# Designing an antibody Fv against ribosomal protein bS16

The target, small ribosomal subunit protein bS16 from the Parcubacteria group: MLKIRFQRVGRKNQPHFRLVLTESTSSAKKKAKEILGFYDPVKKTSNVDPDRVKYWIDRGAQPSSTAHNFLVTKKVIEAKKIPVHKKAKPKEQVSTHNPQAAQPATPSPTA

The starting Fv: VH: QVQLQQSGDDLVKPGASVKLSCKASGYTLTSNASDWIKQRPGQGLEWIGRIGPYYDYKYYNEIFKGKATLTVDISSSTAYIQLSSLSSEDSAVYFCARFTSARDPKIYWGQGTSVTVSS VL: DIQMTQSPASLSASVGETVTITCRTSGDDKIEQAWYQQKQGKSPQLLVYNADNLSDGVPSRFSGSGSVTQYTLKISSLQPEDFGNYYCQHESPKPDTFGGGTKVEIK

Backbone model:
């Protein structure tokens, strides 16, 4: 199964992410089959090739929840965002969804 | 194994509508796009449109806008094409198709449905 | 819309001959390209995907080549089962197109 997910690249102190096409059984260290975009959280910049992403989605590639939401934000796909829940669930269900208060650590978008 | 089973052939009157079905087995409609192709007797293949795995996302060949409407029923794994305001030009074989592979795309074709528009 | 021009529209050839079919697009360099074979009364079958990759089970006498706006299907040493219709296709999230087809007949 093909997946579209973020892959962390660069040095330990300079996180950089690529949006990549990979096999579902591939390790995160293994070379991506195709690079579809990038995200720089320091500069708050990103880019994506919408034609290549749509091509692979039509052929059965599955975006991760983080990749899906990024693609919705970039208007590459028209869909509802997938709710991302932090580990610590608020005790009062309707009062607040504060990711900083509810979860001390967030999973990397490059799983 | 992926199989695409299309509905039976149809004989229809001019001005009517027809709805053709394409039932998938071995895959769900949410994993792949579904394509529809028209072929008139003795003529080539003409791409009608695609309905993507996000079922609200549809692509139409411009000449089929207003003629064709693509839908899916995820619970039955069935894709549909509705053809409206039928005329003799709509008499053709209609195929459904889909891709299923990562780096060796295998397109699966249904057997085709013949639509005949008679006066 | 992307235009596809396939040539020739028909050809006659003998068993054992080599034939070449050409497909030209109006130009979009992000198009995936494929070739199909269709026998009369049957659904099309994929021969070549991504310009030059043979589909599983396709004999090695078939080969695809080309890039960007011009693509070629070559059939070496034609066999009796190779007579029929051939179509090029460009696949993308943009509207797909098929070539007009090439009929390969026995000479």
């Amino acid at each position: 199964m093909l997946k579209i997910r973020f892959q962390r690249v660069g040095r330990k102190n300079q996180p950089h992410f690529r949006l990549v096409l990979t096999e579902s059984t591939s390790s995160a260290k293994k070379k991506a089959k195709e690079i579809l975009g990038f995200y720089d959280p320091v500069k708050k910049t990103s880019n994506v090739d919408p034609d290549r992403v749509k091509y692979w989605i039509d052929r059965g590639a599955q975006p991760s929840s983080t990749a899906h939401n990024f693609l919705v934000t970039k208007k590459v796909i028209e869909a509802k965002k997938i709710p991302v829940h932090k580990k610590a669930k608020p005790k009062e269900q309707v009062s607040t969804h504060n990711p900083q208060a509810a979860q001390p650590a967030t999973p990397s978008p490059t799983a | 194994q992926v199989q695409l089973q299309q509905s039976g052939d149809d004989l229809v009157k001019p001005g009517a509508s027809v709805k053709l079905s394409c039932k998938a087995s071995g895959y769900t409609l949410t994993s792949n796009a579904s394509d529809w192709i028209k072929q008139r007797p003795g003529q080539g293949l003409e791409w009608i449109g695609r309905i993507g795995p996000y079922y609200d996302y549809k692509y139409y060949n411009e000449i089929f806008k207003g003629k064709a409407t693509l839908t899916v029923d995820i619970s039955s794994s069935t894709a549909y094409i509705q053809l409206s305001s039928l005329s003799s030009e709509d008499s053709a074989v209609y195929f459904c198709a889909r891709f299923t592979s990562a780096r060796d795309p295998k397109i699966y074709w249904g057997q085709g449905t013949s639509v005949t528009v008679s006066s | 819309d992307i235009q596809m021009t396939q040539s020739p529209a028909s050809l006659s050839a003998s068993v054992g001959e080599t034939v070449t079919i050409t497909c030209r697009t109006s130009g979009d360099d992000k198009i995936e390209q494929a070739w199909y074979q269709q026998k009369q009364g049957k659904s099309p079958q994929l021969l070549v995907y991504n310009a030059d990759n043979l589909s599983d089970g396709v004999p090695s006498r078939f080969s695809g080549s080309g890039s960007v706006t011009q693509y070629t299907l070559k059939i070496s040493s034609l066999q009796p089962e190779d007579f029929g219709n051939y179509y090029c296709q460009h696949e993308s999230p943009k509207p797909d197109t098929f070539g007009g087809g090439t009929k390969v007949e026995i000479k």

The site centers on the target's helical stretch from D51 to R59 and the following loop, G60 to Q62. Nearby lie target M1, L2, I77 to A79, and a loop running from H97 to P104.

All structures and binding outcomes here come from calculation, not experiment. Numbering is sequential along each chain, and binder residues are marked heavy or light. Each variant is built on the incumbent, the best design so far. The starting Fv has no reliable pose.

## Variant 1

Q: What does heavy N32V/A33G/S101K/D104E do?

A: Predicted affinity is much higher, and this variant becomes the incumbent. A defined pose appears. In CDR-H1, heavy V32 packs against target R59, and heavy G33 forms a backbone hydrogen bond with target D58. In CDR-H3, heavy K101 hydrogen-bonds to target Y55, lies against W56 and R59, and pairs backbones with R59. Heavy E104 makes no lasting contact. Lysine's reach and glycine's compactness plausibly suit the helix end, but no swap is isolated.

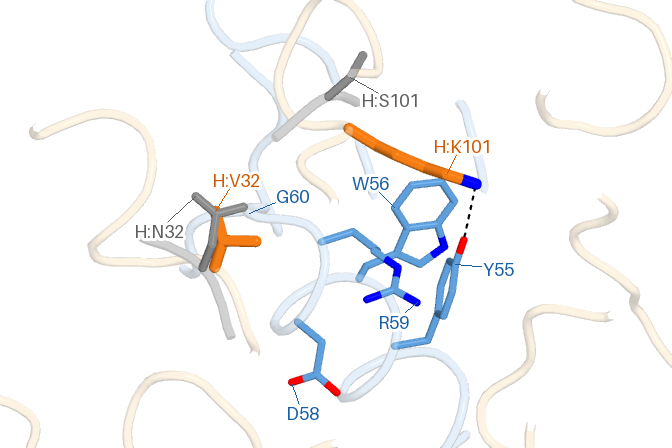
Heavy S101K and N32V near target Y55, W56, D58 and R59, with old side chains gray, new ones orange and target residues blue. Throughout, dashed lines are the polar contacts of just the one model drawn; the description keeps to bonds found in a majority of the models.

## Variant 2

Q: How does heavy Y54G/Y59I, in CDR-H2, fare?

A: It is strongly disfavored by the calculation. In the incumbent, heavy Y54 rests on target I57, while heavy Y59 hydrogen-bonds to target D51 and packs on K54. Glycine offers no ring and isoleucine no hydroxyl, which may explain why no reliable pose remains.

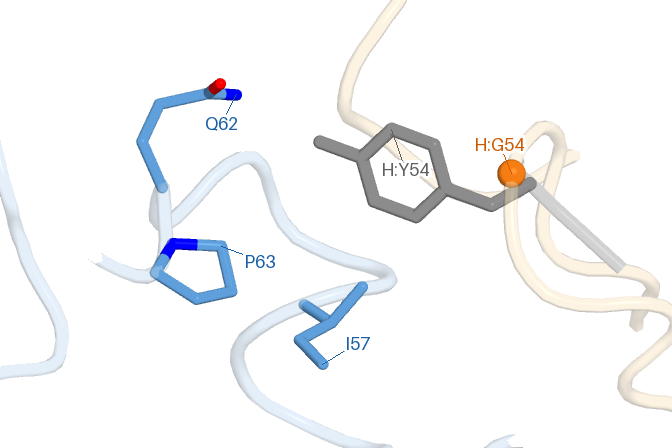
Heavy Y54G near target I57, Q62 and P63, overlaid on the incumbent's pose.

## Variant 3

Q: What follows from heavy F99V/A102D, in CDR-H3?

A: The modelled interaction gets weaker. Heavy V99 still meets target R59, but heavy D102 trades alanine's backbone bonds with target L2 and R59, and its packing on G60, for contact with M1. Heavy Y54 and Y57 also lose their packing on target I57 and I77, respectively. Aspartate probably fits poorly where alanine sits close.

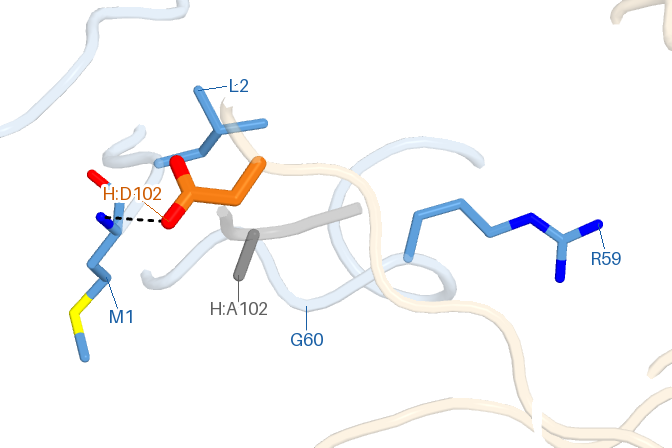
Heavy A102D beside target M1, L2, R59 and G60.

## Variant 4

Q: What about heavy T100G/A102N with light S92N/P93N?

A: The set is predicted to be highly deleterious, and the pose becomes uncertain. It replaces backbone-bonded heavy A102 and light P93, which rests on target D51. Heavy T100 and light S92 only graze the target. Crowding at heavy 102 or looser loops could be responsible.

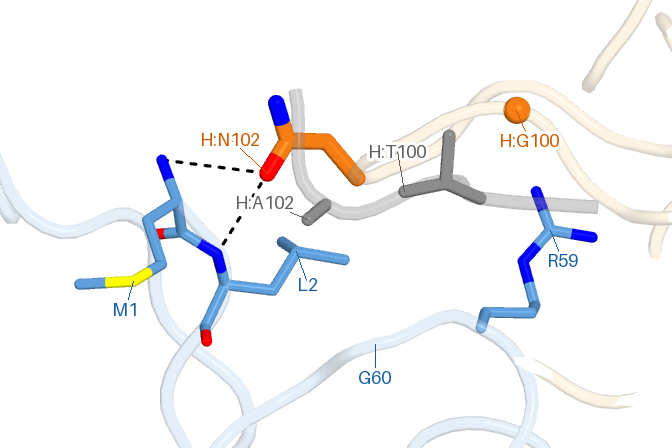
Heavy A102N and T100G near target M1, L2, R59 and G60.

## Variant 5

Q: How does heavy S31T/Y55V/F99L with light D96W compare?

A: Predicted affinity is far lower, with no dependable pose. In the incumbent, heavy S31 hydrogen-bonds to target Q62, heavy Y55 covers target I77 and E78, and heavy F99 packs on target R59, which light D96 brushes. Losing aromatic surface, or exchanging an acid near that arginine for bulky tryptophan, may contribute.

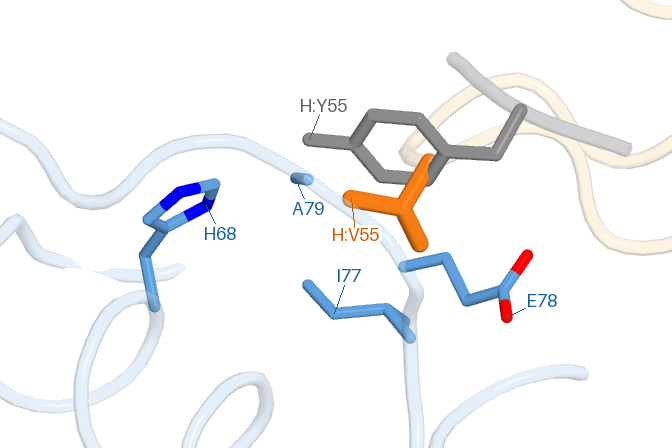
Heavy Y55V near target H68, I77, E78 and A79, overlaid on the incumbent's pose.

## Variant 6

Q: What happens with heavy F99E/K101D/A102L and light K30E?

A: They are predicted to destabilize the complex greatly, leaving no trustworthy pose. Light K30E replaces a like charge near target R52, which looks helpful in principle. However, heavy F99, K101 and A102 all engage target R59, and shorter acids and a bulkier leucine probably cannot reproduce their fit.

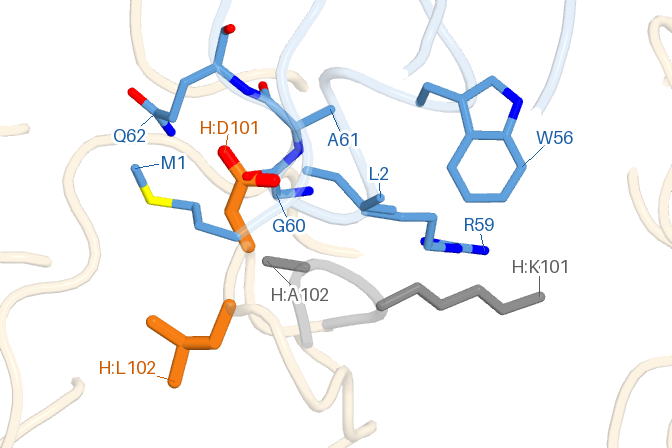
Heavy A102L and K101D near target L2, W56, R59 and G60, overlaid on the incumbent's pose.

## Variant 7

Q: What does heavy R103I with light S55A do?

A: The pair is predicted to be beneficial, and both swaps enter the incumbent. Heavy R103 had no stable contact, whereas isoleucine packs on target G60. Heavy Y57 leaves target I77 and gains a hydrogen bond to the K54 backbone. Light 55 stays off the target. The new nonpolar contact is a plausible cause, though neither swap is tried alone.

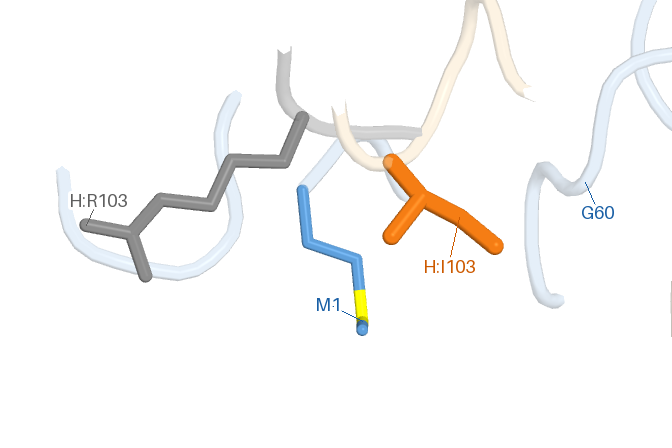
Heavy R103I near target M1 and G60, with the old binder overlaid on the new pose.

## Variant 8

Q: How does heavy T100G/K101G with light E32S/S92E fare?

A: The modelled interaction gets much weaker, and the Fv docks differently. Heavy K101's grip on target Y55, W56 and R59 is gone, and the new glycines merely brush target Q62. Light E32's salt bridge to target R52 disappears, and neither light position still packs on target Y55. These losses likely unseat the helix.

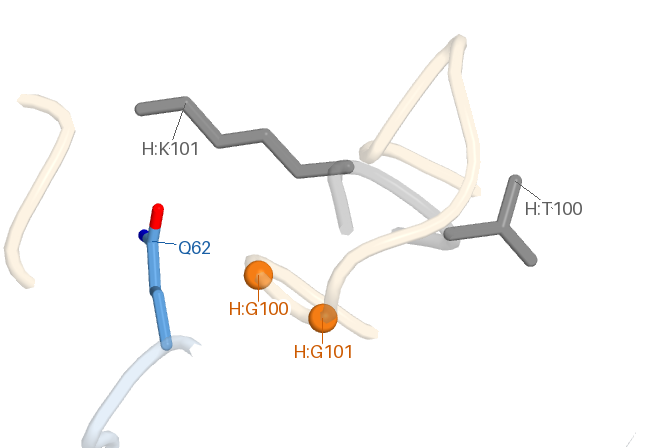
Heavy K101G and T100G near target Q62, with the old binder overlaid on the new pose.

## Variant 9

Q: What comes of heavy D56L/F99H/T100L with light P93S?

A: The calculation strongly disfavors it. Heavy H99 adds a hydrogen bond to target R59 and light S93 one to the D51 backbone, while the leucines touch little or nothing. But the pose shifts, breaking heavy D35's salt bridge to target R59, heavy Y57's bond to target K54 and heavy Y59's to target D51. The new bonds apparently do not compensate.

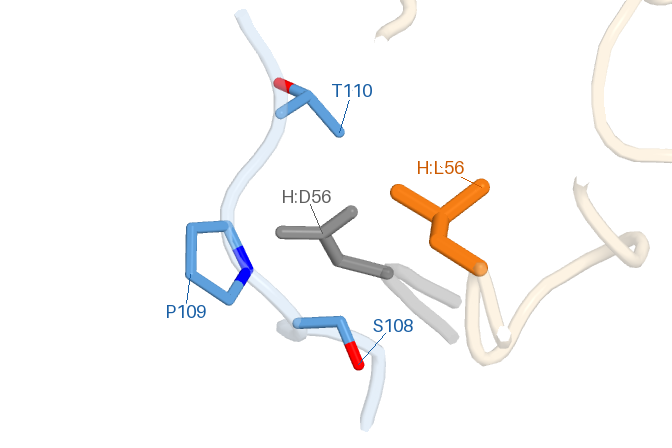
Heavy D56L near target S108, P109 and T110, with the old binder overlaid on the new pose.

## Variant 10

Q: What is the effect of heavy A102D with light E91D?

A: Predicted affinity is much lower. Heavy A102 nestles among target L2, W56, R59, G60 and A61, but aspartate again settles on M1 and loses the backbone bonds. Heavy I103 leaves target G60, and heavy Y59 releases target D51. Light D91 keeps its contacts with target Y55 and R59, so the visible damage points toward heavy 102.

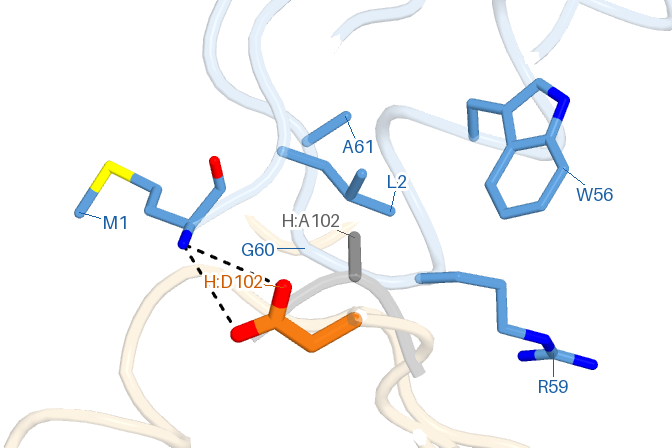
Heavy A102D beside target M1, L2, W56, R59, G60 and A61.

## Variant 11

Q: How does heavy S31A/I51R/Y57D/K101S compare?

A: It is predicted to be severely deleterious, with no clear pose. Heavy S31's hydroxyl for target Q62 goes, as does heavy K101's long side chain. Heavy Y57 packs and hydrogen-bonds against target K54 and D58, and an aspartate there might repel D58. Heavy I51 scarcely touches the target, so arginine's role is unclear.

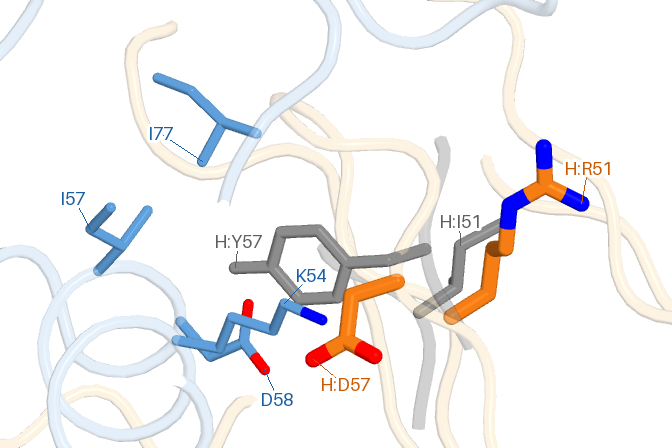
Heavy Y57D and I51R near target K54, I57, D58 and I77, overlaid on the incumbent's pose.

## Variant 12

Q: What about heavy G52N with light E91D?

A: This pair is predicted to destabilize the complex substantially. Heavy N52 turns a glancing contact with target D58 into a hydrogen bond, and light D91 retains its partners. Yet the pose moves, and heavy D35, Y57 and Y59 lose the same bonds as in variant 9. Added bulk or the shorter acid may displace the helix.

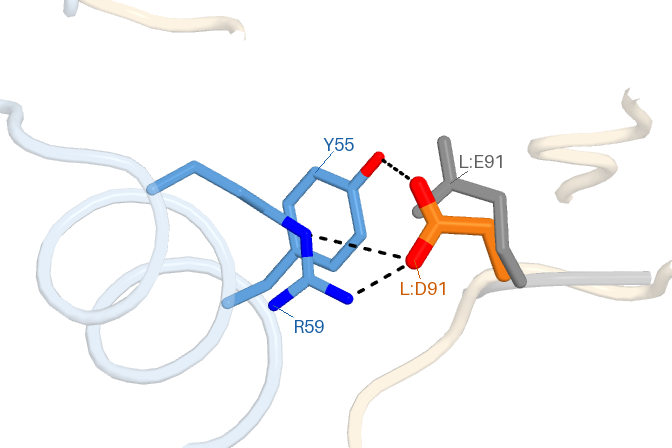
Light E91D beside target Y55 and R59.

## Variant 13

Q: What does heavy R50I/K101R with light E32G/P93Y do?

A: The modelled interaction becomes far weaker, and no pose is convincing. Replacing heavy R50 removes a like charge near target R59, but also its packing on D58. Light G32 cannot form a salt bridge to target R52, and light P93 had no steady contact. Heavy R101 preserves the charge, though perhaps not lysine's fit.

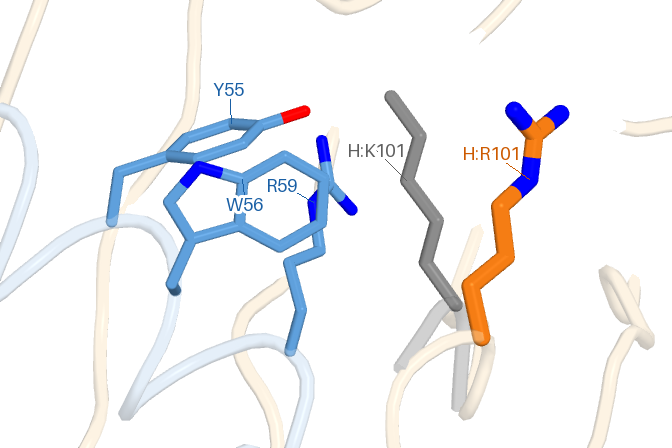
Heavy K101R beside target Y55, W56 and R59.

## Variant 14

Q: How does heavy T100G with light E91D fare?

A: It is heavily disfavored by the calculation. Heavy 100 still only skims target R59. Light D91 keeps that arginine's salt bridge but loses target Y55. Heavy D35 releases target R59, and heavy Y57 loses its bonds to target K54 and D58. A shorter acid or floppier CDR-H3 could be the cause.

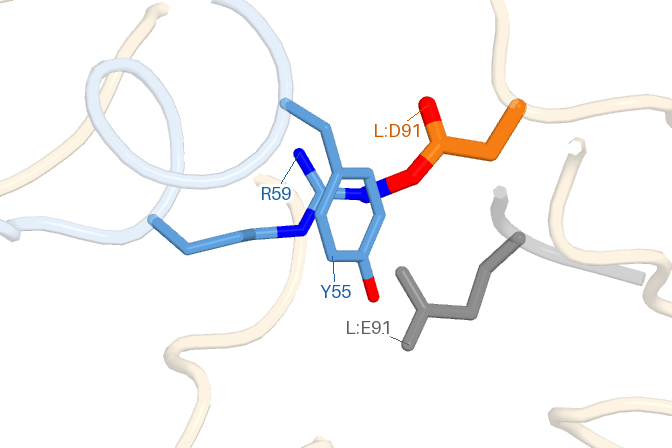
Light E91D near target Y55 and R59.

## Variant 15

Q: What follows from heavy Y57W with light K94R?

A: The pair is predicted to be about neutral, so the incumbent stays. Tryptophan gives up tyrosine's hydrogen bonds but extends its packing from target K54 and D58 to I57 and I77. Heavy Y59 loses its bond to target D51, and light 94 remains uninvolved. Broader packing seems to offset the missing polar contacts.

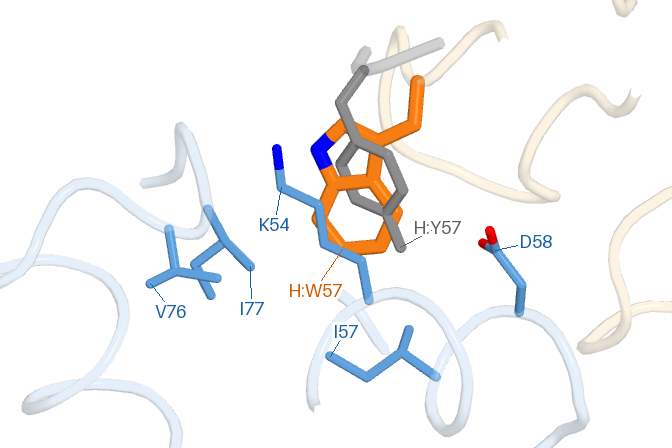
Heavy Y57W among target K54, I57, D58, V76 and I77.

## Variant 16

Q: What happens with heavy S31Y/G33K/R50P/Y57R?

A: Predicted affinity is lower. Heavy Y31 exchanges a hydrogen bond to target Q62 for packing on P99. Heavy K33 keeps the backbone bond with target D58 but brings positive charge near R59. Heavy P50 and R57 lose steady contact, the pose shifts, and heavy D35's salt bridge breaks, any of which may contribute.

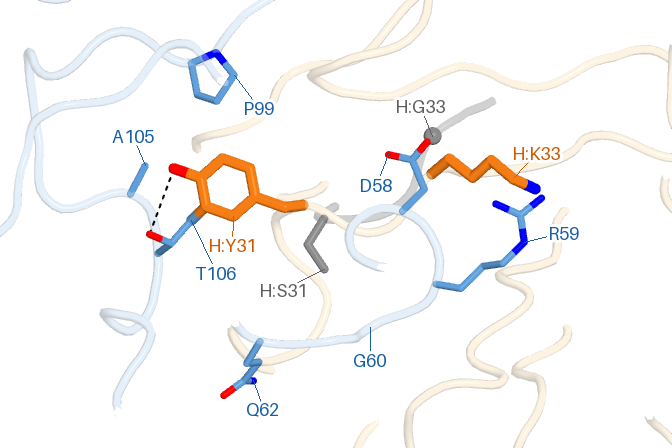
Heavy S31Y and G33K near target D58, R59, Q62 and P99.

## Variant 17

Q: What does heavy Y27N/G33P, in CDR-H1, do?

A: It is predicted to be strongly deleterious, with no reliable pose. Heavy Y27's ring, which rests on target H97, is removed. Proline lacks an amide hydrogen and restricts the backbone, so it may prevent the bond heavy G33 makes with target D58.

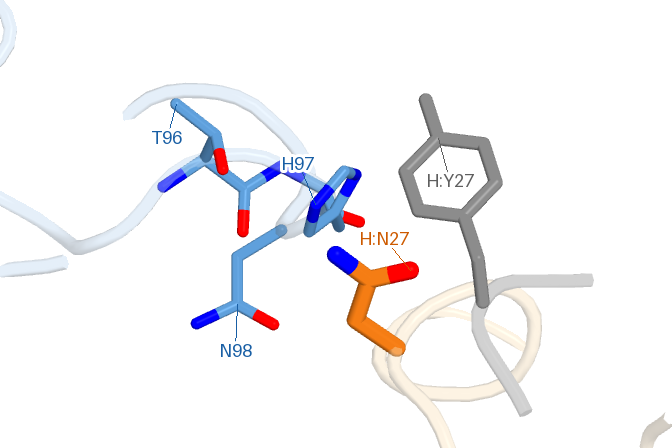
Heavy Y27N near target T96, H97 and N98, overlaid on the incumbent's pose.

## What the target wants

Variant 7 is the best overall, with far higher predicted affinity than the start and a confidently modelled interface. It carries heavy N32V/A33G/S101K/R103I/D104E and light S55A.

Its sequence: VH: QVQLQQSGDDLVKPGASVKLSCKASGYTLTSVGSDWIKQRPGQGLEWIGRIGPYYDYKYYNEIFKGKATLTVDISSSTAYIQLSSLSSEDSAVYFCARFTKAIEPKIYWGQGTSVTVSS VL: DIQMTQSPASLSASVGETVTITCRTSGDDKIEQAWYQQKQGKSPQLLVYNADNLADGVPSRFSGSGSVTQYTLKISSLQPEDFGNYYCQHESPKPDTFGGGTKVEIK

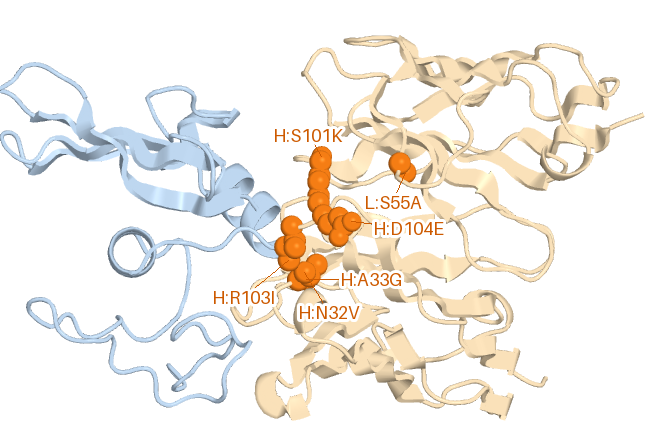
The final complex, target pale blue and binder pale orange, with side chains that differ from the start as orange spheres.

Most swaps were made in groups, so preferences at single positions are inferences. The predictions favor surrounding target R59, with acids at heavy D35 and light E91 and packing from heavy V32, F99 and K101. They favor long lysine at heavy 101 reaching target Y55 and W56, small alanine at heavy 102 pairing backbones with target L2 and R59, and nonpolar heavy I103 over target G60. Glycine at heavy 33 bonds to the target D58 backbone, and serine at heavy 31 to target Q62.

Along the helix, the calculation favors light E32 opposite target R52 and CDR-H2 aromatics: heavy Y55 on target I57 and I77, tyrosine or tryptophan at heavy 57 on target K54 and D58, and heavy Y59 bonded to target D51. Heavy Y27, Y54 and framework I74 cover the target's H97 to P104 loop.

The predictions argue against enlarging heavy 102, replacing heavy K101, shortening light E91, stripping the aromatic rings, placing proline at heavy 33, and gaining a hydrogen bond at the price of shifting the pose.